# Antibody Fv variants against ribosomal protein bL17

The target was large ribosomal subunit protein bL17 of Mesomycoplasma hyopneumoniae.

Target sequence (residues cited without a prefix): MANPHQIYRHDAAWDRQVFRSLATSLILHGHIKTTLDRAKRLRSVVEKLITKAKKNDLAARRQILSFLYGQKTKAGIKVMPYLFNKVAPRYQERNGGYTRIVRIPSRLGDNSKMAIIELV

Starting Fv (heavy chain H:, light chain L:, each numbered sequentially): VH: QVQLVQSGAEVKKPGSSVKVSCKASGGTYDNGFYSWVRQAPGQGLEYLGYIIDYFDIENYNEKFKGRVTITADKSTSTAYMELSSLRSEDTAVYYCARPATGAFFAGGPFDVWGQGTMVTVSS VL: DVVMTQSPLSLPVTLGQPASISCRSSQSLDPGASRYLFNWFQQRPGQSPRRLIYKASTRASGVPDRFSGSGSGTDFTLKISRVEAEDVGVYYCMQYVDALATFGQGTKLEIK

In silico complex, binder last:
């Protein structure tokens, strides 16, 4: 739940699409460069996806599909089987802590704080 | 598995420049992340900077900004460090280092170290 | 600008006795990560440094089990349960919460 004052960012559909793309990229490539703020939010998103994928039951598959399937790209189609077959098995003996975030220099132009987020 | 081989020792005059190479071999994946560290005689380790070619990132220790340039050539799996306006206090062994695998930070940026390159700055 | 401070800087040890090296960071590490971005390195005389411990407590491949790492927050420790002659050298801590990592000053371990 975002802001309690009923004044929300325009983060509904746009934010879901941004983080869907970021999650897909992180899962498929194992590391991405993004802003520090997005990396911190993405950590929560992706670690929850991995936790669900480890269960590998029908409910988990439906929830993950509902989140990731909105992409109609080759990457969006590939990410679901890759998550279940390649990524989640790596972490069967681990509870949480599936990502790391390392800070890098601020982006030129807008001076945004930047980071690399990487699957462990 | 991955090995880093650096160029040979150099003797330089103050005010000149030096360019040290670091060639990676034996690895299947090159993520383009190379770091450079130096060690003056009897002193500790000092980080000069790094390049992460995959993300088009260069970053340098503020102490050396303006004098150090780090580059990488993915086609030859070779990184370079150039230090300009050399002074006697730049006399040191210069090391390159990188991750051992395609992950950037699995064991940190210094899994594999080169053999070191002695750079001596004297008149 | 994270400063890493080692103690002691010189550590003479009798063969077979334990040794302990402390490292403190000027900033608390982010408690949100389940893994510390903190390593220990060993540099034997005349050699390149090598990684001993990563993630604060995990031994690197080929490192004897007499080496152990511990710690959290700002305080980290490297222990050698029984010092052997081959352990002579300089030990460095490092953190890499920033990709431009910082090293401690080094601790020179010598046999008395």
């Amino acid at each position: 739940m975002a802001n309690p004052h009923q004044i929300y960012r325009h983060d509904a559909a746009w934010d879901r699409q941004v983080f869907r793309s970021l999650a897909t990229s992180l899962i498929l490539h194992g590391h991405i460069k993004t802003t520090l703020d997005r990396a911190k939010r993405l950590r929560s998103v992706v670690e929850k996806l991995i936790t669900k994928a480890k269960k590998n039951d029908l409910a988990a598959r439906r929830q993950i599909l509902s989140f990731l399937y909105g992409q109609k790209t080759k990457a969006g189609i590939k990410v679901m089987p890759y998550l279940f077959n390649k990524v989640a098995p790596r972490y069967q003996e681990r509870n949480g802590g599936y990502t790391r975030i390392v800070r890098i220099p601020s982006r030129l132009g807008d001076n945004s704080k930047m980071a690399i987020i990487e699957l462990v | 598995q991955v090995q880093l081989v650096q160029s040979g020792a150099e003797v330089k005059k103050p005010g000149s420049s030096v360019k040290v190479s670091c060639k990676a071999s034996g690895g299947t994946y090159d993520n383009g992340f190379y770091s450079w560290v130096r060690q003056a005689p009897g002193q500790g380790l000092e980080y000069l900077g790094y390049i992460i070619d995959y993300f088009d990132i260069e970053n340098y220790n503020e102490k050396f900004k303006g004098r150090v340039t780090i580059t990488a050539d993915k086609s030859t799996s070779t990184a370079y460090m150039e230090l300009s306006s050399l002074r006697s206090e730049d006399t040191a062994v210069y090391y390159c280092a990188r991750p051992a695998t395609g992950a950037f930070f699995a064991g940190g940026p210094f899994d594999v170290w080169g053999q070191g390159t002695m750079v001596t700055v004297s008149s | 600008d994270v400063v890493m401070t080692q103690s002691p800087l010189s550590l003479p040890v009798t063969l077979g006795q334990p040794a302990s090296i402390s490292c403190r960071s000027s900033q608390s590490l982010d408690p949100g990560a389940s893994r510390y971005l903190f390593n220990w390195f060993q540099q034997r005389p005349g050699q390149s440094p090598r990684r001993l411990i990563y993630k604060a407590s995990t031994r690197a491949s080929g490192v004897p089990d007499r080496f152990s790492g511990s710690g959290s927050g700002t305080d980290f420790t490297l222990k050698i349960s029984r010092v052997e002659a081959e352990d002579v050298g300089v030990y460095y801590c490092m953190q890499y919460v920033d990709a431009l990592a910082t090293f401690g000053q080094g601790t020179k371990l010598e046999i008395k």

All structures and changes in binding were computed predictions, not measurements.

## H:F55Y, L:A33L, L:Y36E

H:F55 lay against target residues H31, I32, K33 and I116, L:A33 grazed R43, and L:Y36 had no steady partner. Substituting all three left predicted binding about the same, so the start remained the working design. H:Y55 added a hydrogen bond to H31, L:L33 met I101 and R103, and L:E36 formed a salt bridge with R43. These extra contacts brought no net benefit.

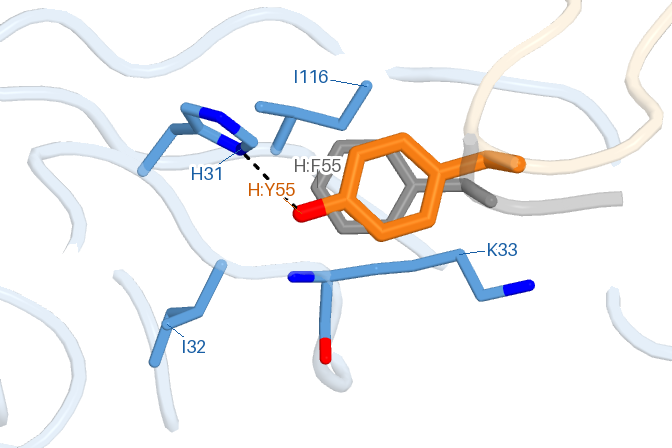
H:F55Y, with the old side chain gray, the new one orange, and target H31, I32, K33 and I116 blue. The close-ups each come from a single predicted structure, whose polar contacts are dashed; the text follows the consensus of the predictions, so the two can differ.

## H:F55Y, H:G102K, H:A103R, L:Y36E

H:F55Y and L:Y36E were joined by substitutions at H:G102 and H:A103, which brushed H31 and E118, respectively. The variant was slightly inferior by the score and was dropped. H:R103 hydrogen-bonded to the backbone of L119 and V120, and L:E36 paired with R94. However, the pose shifted, costing backbone hydrogen bonds from H:F104 to E118 and H:F105 to R100, which may have outweighed the gains.

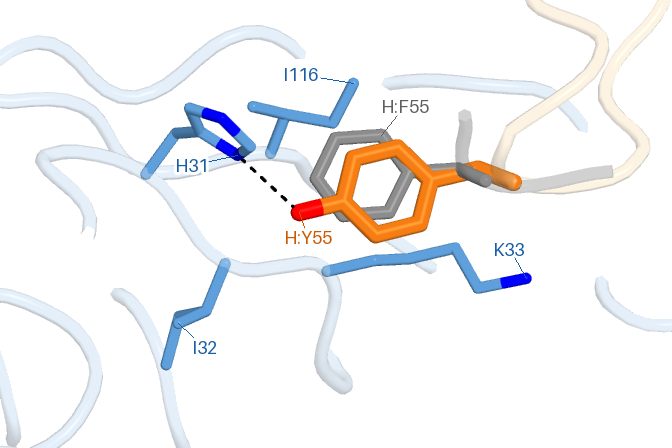
H:F55Y beside target H31, I32, K33 and I116.

## H:F55Y, H:A103R, H:F104L, L:G32R

H:F55Y and H:A103R returned with two other substitutions. H:F104 had rested on H31, its backbone bonded to E118, while L:G32 had only skimmed R43. The combination was predicted to improve binding and became the working design.

The added hydroxyl suited hydrogen bonding, and H:Y55 bonded to H31 while keeping its ring contacts. H:R103 reached V120, and H:L104 retained the E118 bond while touching H31 and I116. L:R32 found no steady partner, so the heavy chain probably supplied the gain, though no single substitution could be credited.

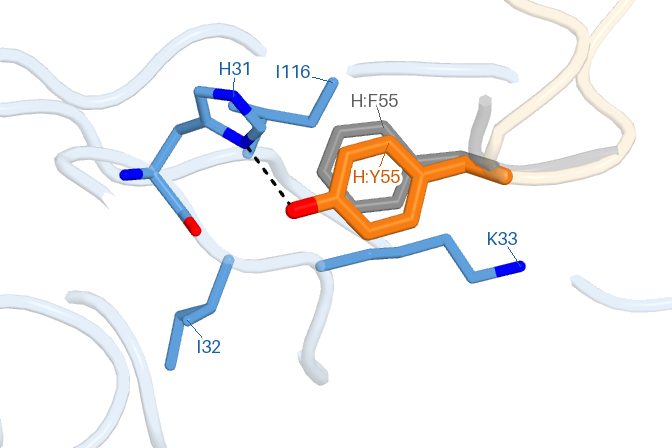
H:F55Y against target H31, I32, K33 and I116.

## H:Y54I

H:Y54, in CDR-H2, had no persistent target contact in the working design. With isoleucine there, the variant was about level by the score and was not kept. H:I54 only grazed H31, suggesting that this position contributed little.

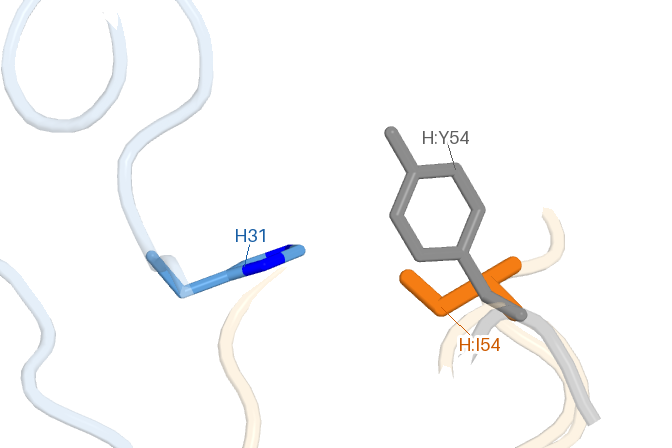
H:Y54I near target H31.

## H:F105I

H:F105, in CDR-H3, sat on V102 and made a backbone hydrogen bond to E118. Isoleucine was predicted to destabilize the complex greatly and was not adopted. H:I105 kept that bond and touched R100, V102, I116 and E118, but H:A106 lost its packing against E118 and V120, and L:Y36 its bond to R94. Exchanging a flat ring for a branched side chain may have disturbed the surrounding fit in this background.

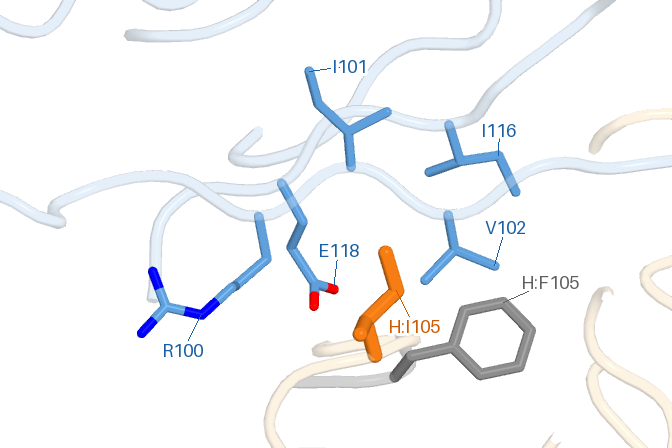
H:F105I among target R100, I101, V102, I116 and E118.

## H:F105H

The same phenylalanine over V102 was next replaced by histidine. This variant was far inferior by the score, and the working design stood. No reliable pose emerged, so contacts could not explain the result. A more polar ring may have been a poor match for the hydrophobic valine.

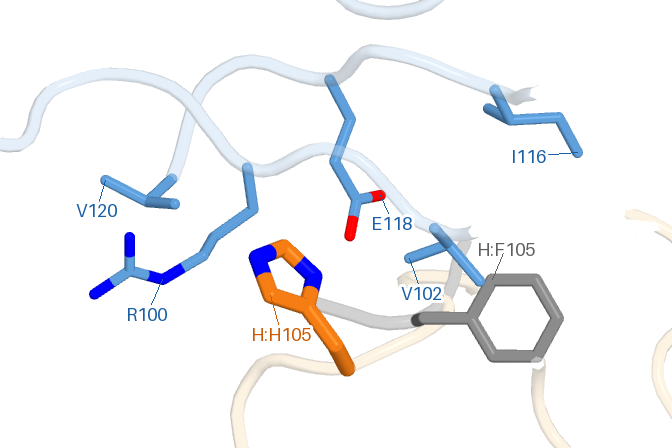
H:F105H with target R100, V102, I116, E118 and V120.

## H:F105I, L:A99L

H:F105I was paired with a substitution at L:A99, a CDR-L3 residue in faint contact with V102 and R103. Together they were predicted to improve binding slightly, and both were carried forward.

H:I105 and L:L99 both pressed on V102, and L:D98 gained packing and a hydrogen bond with target R103. Because H:F105I alone had fared so poorly, the recovery could be assigned to L:A99L. The larger leucine plausibly completed the hydrophobic cover of V102 once the ring was gone.

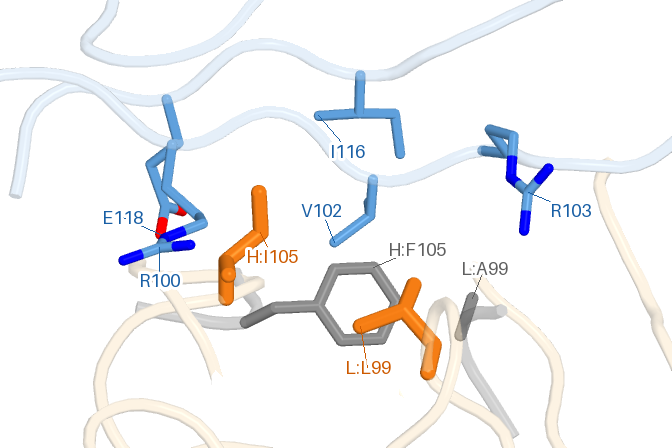
H:F105I and L:A99L around target R100, V102, R103, I116 and E118.

## H:R103G, H:I105F, L:Y36E

Before these substitutions, H:R103 held V120, H:I105 touched R100, V102 and E118, and L:Y36 lay against R100 and V120. The set was predicted to impair binding and was discarded. H:F105 kept the isoleucine's contacts and L:E36 paired with R100, but H:G103 scarcely reached the target. H:Y55 and H:A106 also lost backbone hydrogen bonds. Releasing V120 was one possible cause.

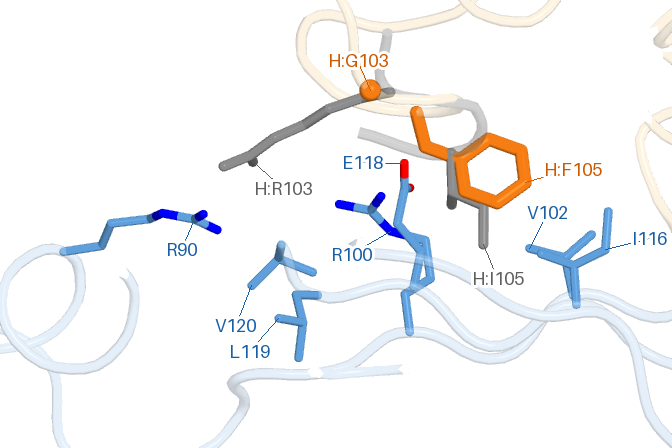
H:I105F and H:R103G with target R90, R100, V102, E118 and V120.

## H:I57V, H:G102K, L:Y36E

H:I57 rested on I104 and P105, H:G102 brushed H31, and L:Y36 still lay against R100 and V120. Replacing the three was predicted to stabilize the complex, giving a new working design. L:E36 formed salt bridges with R94 and R100, the H:K102 backbone bonded to H31, and H:V57 kept I104. A carboxylate facing these arginines was a plausible source of the gain, although earlier combinations containing L:Y36E had brought none.

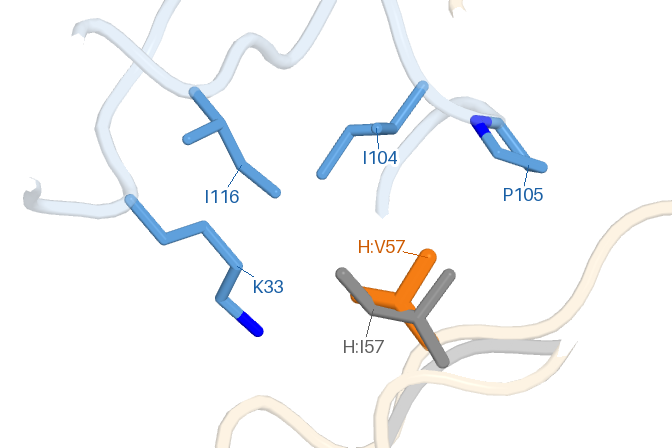
H:I57V beside target K33, I104, P105 and I116.

## H:L104N, H:I105M

H:L104 covered H31 and I116, H:I105 covered R100, V102 and E118, and both backbones bonded to E118. The double substitution was predicted to impair binding severely and was rejected. The model gave no dependable pose. A polar asparagine and a flexible methionine may have fitted the target's strands poorly, but their effects could not be separated.

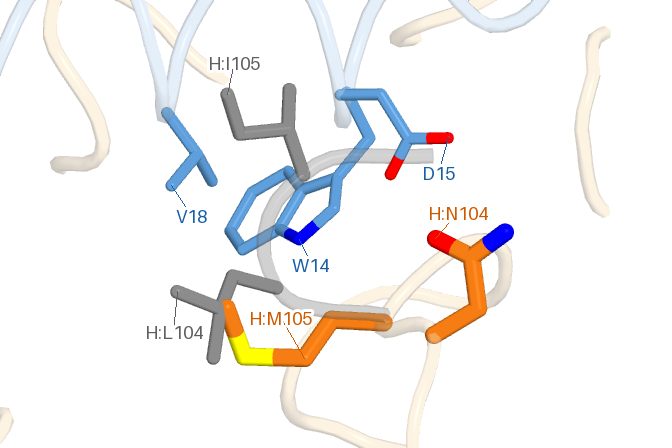
H:I105M and H:L104N, with the old binder overlaid on the new pose, near target W14, D15 and V18.

## H:D111G

H:D111, near the end of CDR-H3, made no steady contact with the target. Glycine proved superior by the score and entered the working design. It made no steady contact either, though H:R103 now leaned on E118. The contacts explained little, and an indirect effect on loop shape or charge was possible.

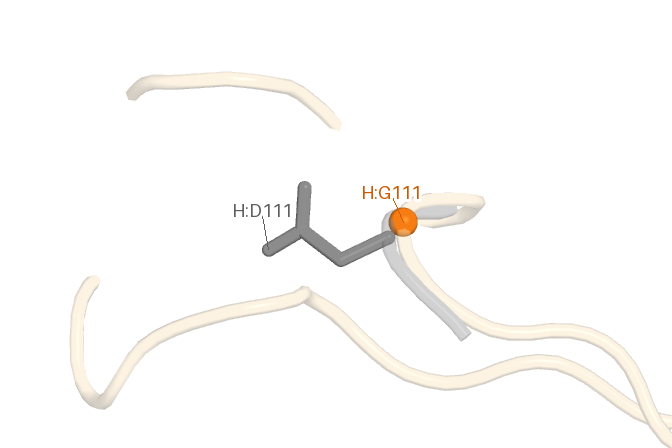
H:D111G, with no target residue close enough to draw.

## H:K102R, H:A106G, L:D98N

H:K102 by now only skimmed H31, and the H:A106 backbone bonded to E118. L:D98 engaged target R103 through packing, a salt bridge and a hydrogen bond. The variant was predicted to destabilize the complex and was set aside. H:R102 had no steady partner, H:G106 kept its bond, and L:N98 retained only the packing. Losing the charge opposite R103 was a likely cause, though glycine may also have loosened CDR-H3.

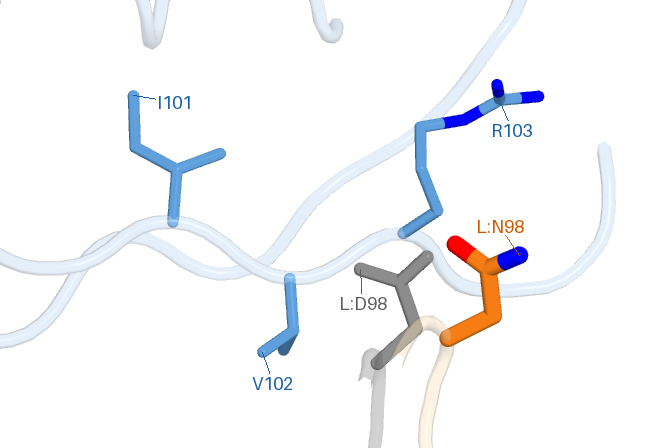
L:D98N beside target I101, V102 and R103.

## H:D53R, H:Y54I, L:A33L

H:D53 had no lasting contact, while H:Y54 and L:A33 lightly touched H31 and R100, respectively. Predicted binding hardly moved, and the working design was retained. L:L33 settled against R100, but H:R53 and H:I54 gained nothing, consistent with peripheral positions.

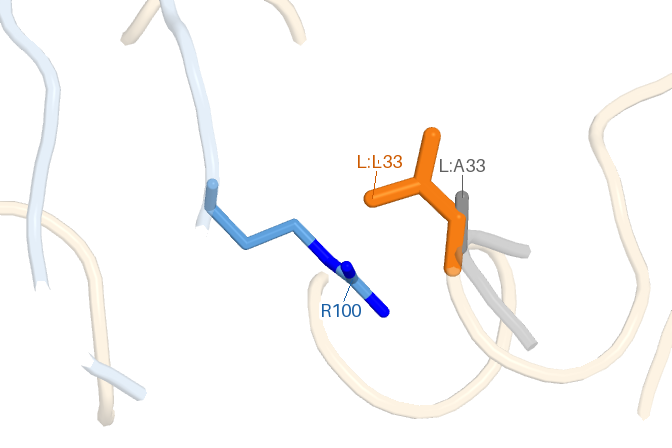
L:A33L next to target R100.

## H:E58D, H:R103G, H:A106G, L:D98N

H:E58 grazed P105, H:R103 contacted E118 and V120, H:A106 bonded to E118, and L:D98 paired with target R103. By the score, the variant was far inferior, and it was dropped. Its pose was too uncertain to interpret. Weakening the CDR-H3 and CDR-L3 attachments together may have left too little to position the Fv.

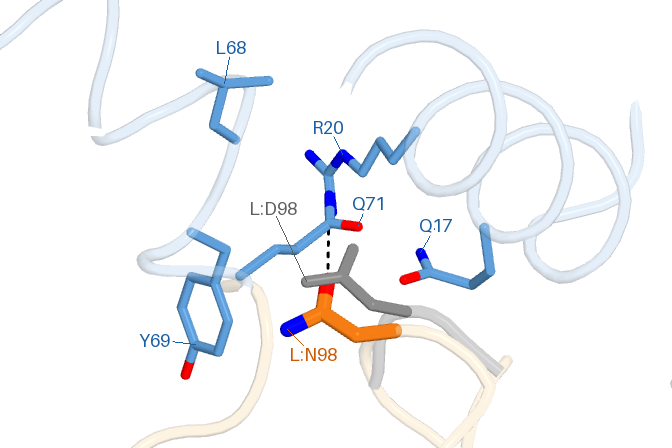
L:D98N, with the old binder overlaid on the new pose, near target Q17, R20, L68, Y69 and Q71.

## H:V57A, H:R103G, L:D98T

These substitutions replaced H:V57 on I104, H:R103 on E118 and V120, and L:D98 on target R103. They were predicted to destabilize the complex strongly, and none was kept. All three new residues made only glancing contact. H:D56 gained a salt bridge with R107, apparently too little to offset losses at three separate sites.

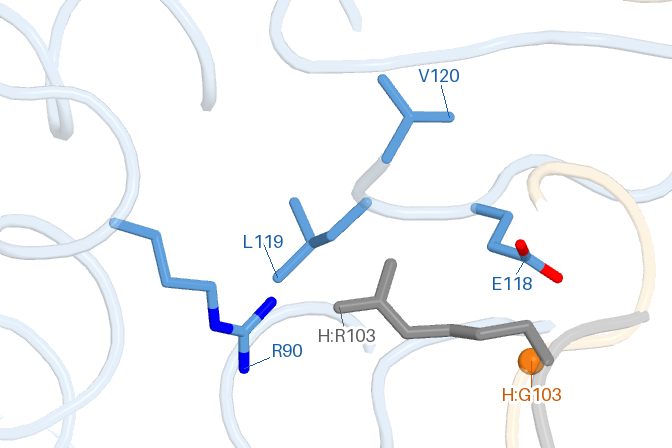
H:R103G with target R90, E118, L119 and V120.

## H:E58T, H:T101G, H:I105F, L:P31D

H:I105 lay on R100, V102 and E118, H:E58 brushed P105, and neither H:T101 nor L:P31 had a steady partner. The variant was inferior by the score and was not carried forward. H:F105 still covered V102, but H:R103 lost its packing on E118 and H:L104 its packing on I116. The ring may have suited the site less well with L:L99 present, or H:G101 may have altered the loop.

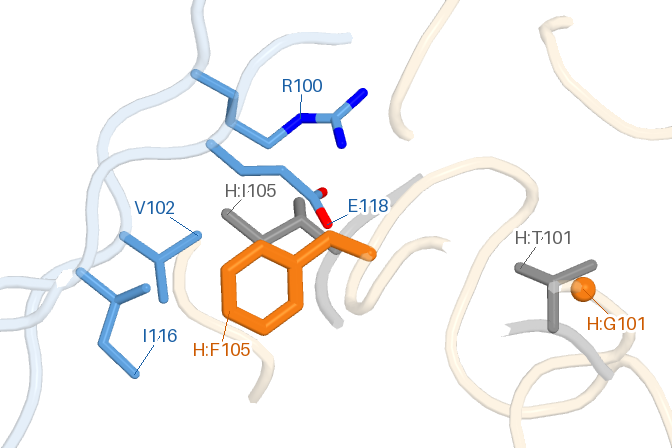
H:I105F and H:T101G with target R100, V102, I116 and E118.

## H:D30S, L:L29F, L:A33L

H:D30 and L:L29 lacked stable target contacts, and L:A33 just reached R100. The predicted stability of the complex was essentially unchanged, so the working design stayed. H:S30 and L:F29 remained unengaged, and L:L33 again lay on R100 without evident benefit.

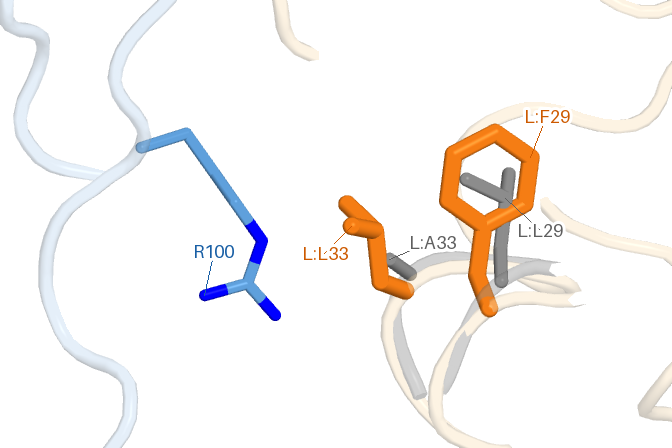
L:A33L and L:L29F with target R100.

## The final design

The best design carried H:F55Y, H:I57V, H:G102K, H:A103R, H:F104L, H:F105I, H:D111G, L:G32R, L:Y36E and L:A99L. It was far superior to the start by the score, and its interface was predicted with confidence.

Final sequence: VH: QVQLVQSGAEVKKPGSSVKVSCKASGGTYDNGFYSWVRQAPGQGLEYLGYIIDYYDVENYNEKFKGRVTITADKSTSTAYMELSSLRSEDTAVYYCARPATKRLIAGGPFGVWGQGTMVTVSS VL: DVVMTQSPLSLPVTLGQPASISCRSSQSLDPRASRELFNWFQQRPGQSPRRLIYKASTRASGVPDRFSGSGSGTDFTLKISRVEAEDVGVYYCMQYVDLLATFGQGTKLEIK

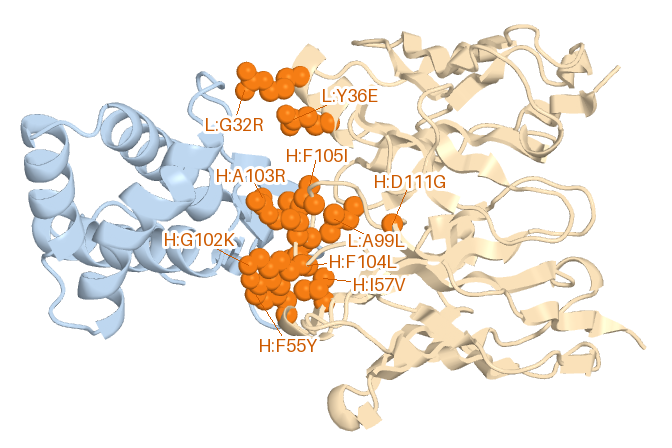
The final complex, with the target pale blue, the binder pale orange, and side chains that differ from the start as orange spheres.

## What the predictions favored

The predictions favored a CDR-H3 laid against the target's strands, with the backbones of H:L104, H:I105 and H:A106 hydrogen-bonded to E118. Hydrophobic side chains suited this core: leucine at H:104 on H31 and I116, and isoleucine at H:105 on V102, provided that leucine at L:99 supported it. In CDR-H2, tyrosine at H:55 combined ring packing with hydrogen bonds around H31 and K33, and an aliphatic residue at H:57 covered I104.

Around this core, the favored design set acidic side chains against target arginines, with L:D98 opposite R103 and L:E36 opposite R94 and R100. Arginine at H:103 reached the backbone of V120 despite the like charge of nearby R90. Most of these preferences were inferred from combined substitutions, whereas glycine at H:111 helped on its own without a steady target contact.

The changes to avoid were polar residues at H:104 or H:105, isoleucine at H:105 without its supporting leucine, glycine at H:103, and loss of the acid at L:98. Every variant with one of these was predicted to bind less well. Variants with isoleucine at H:54 or extra bulk at L:33 made little predicted difference.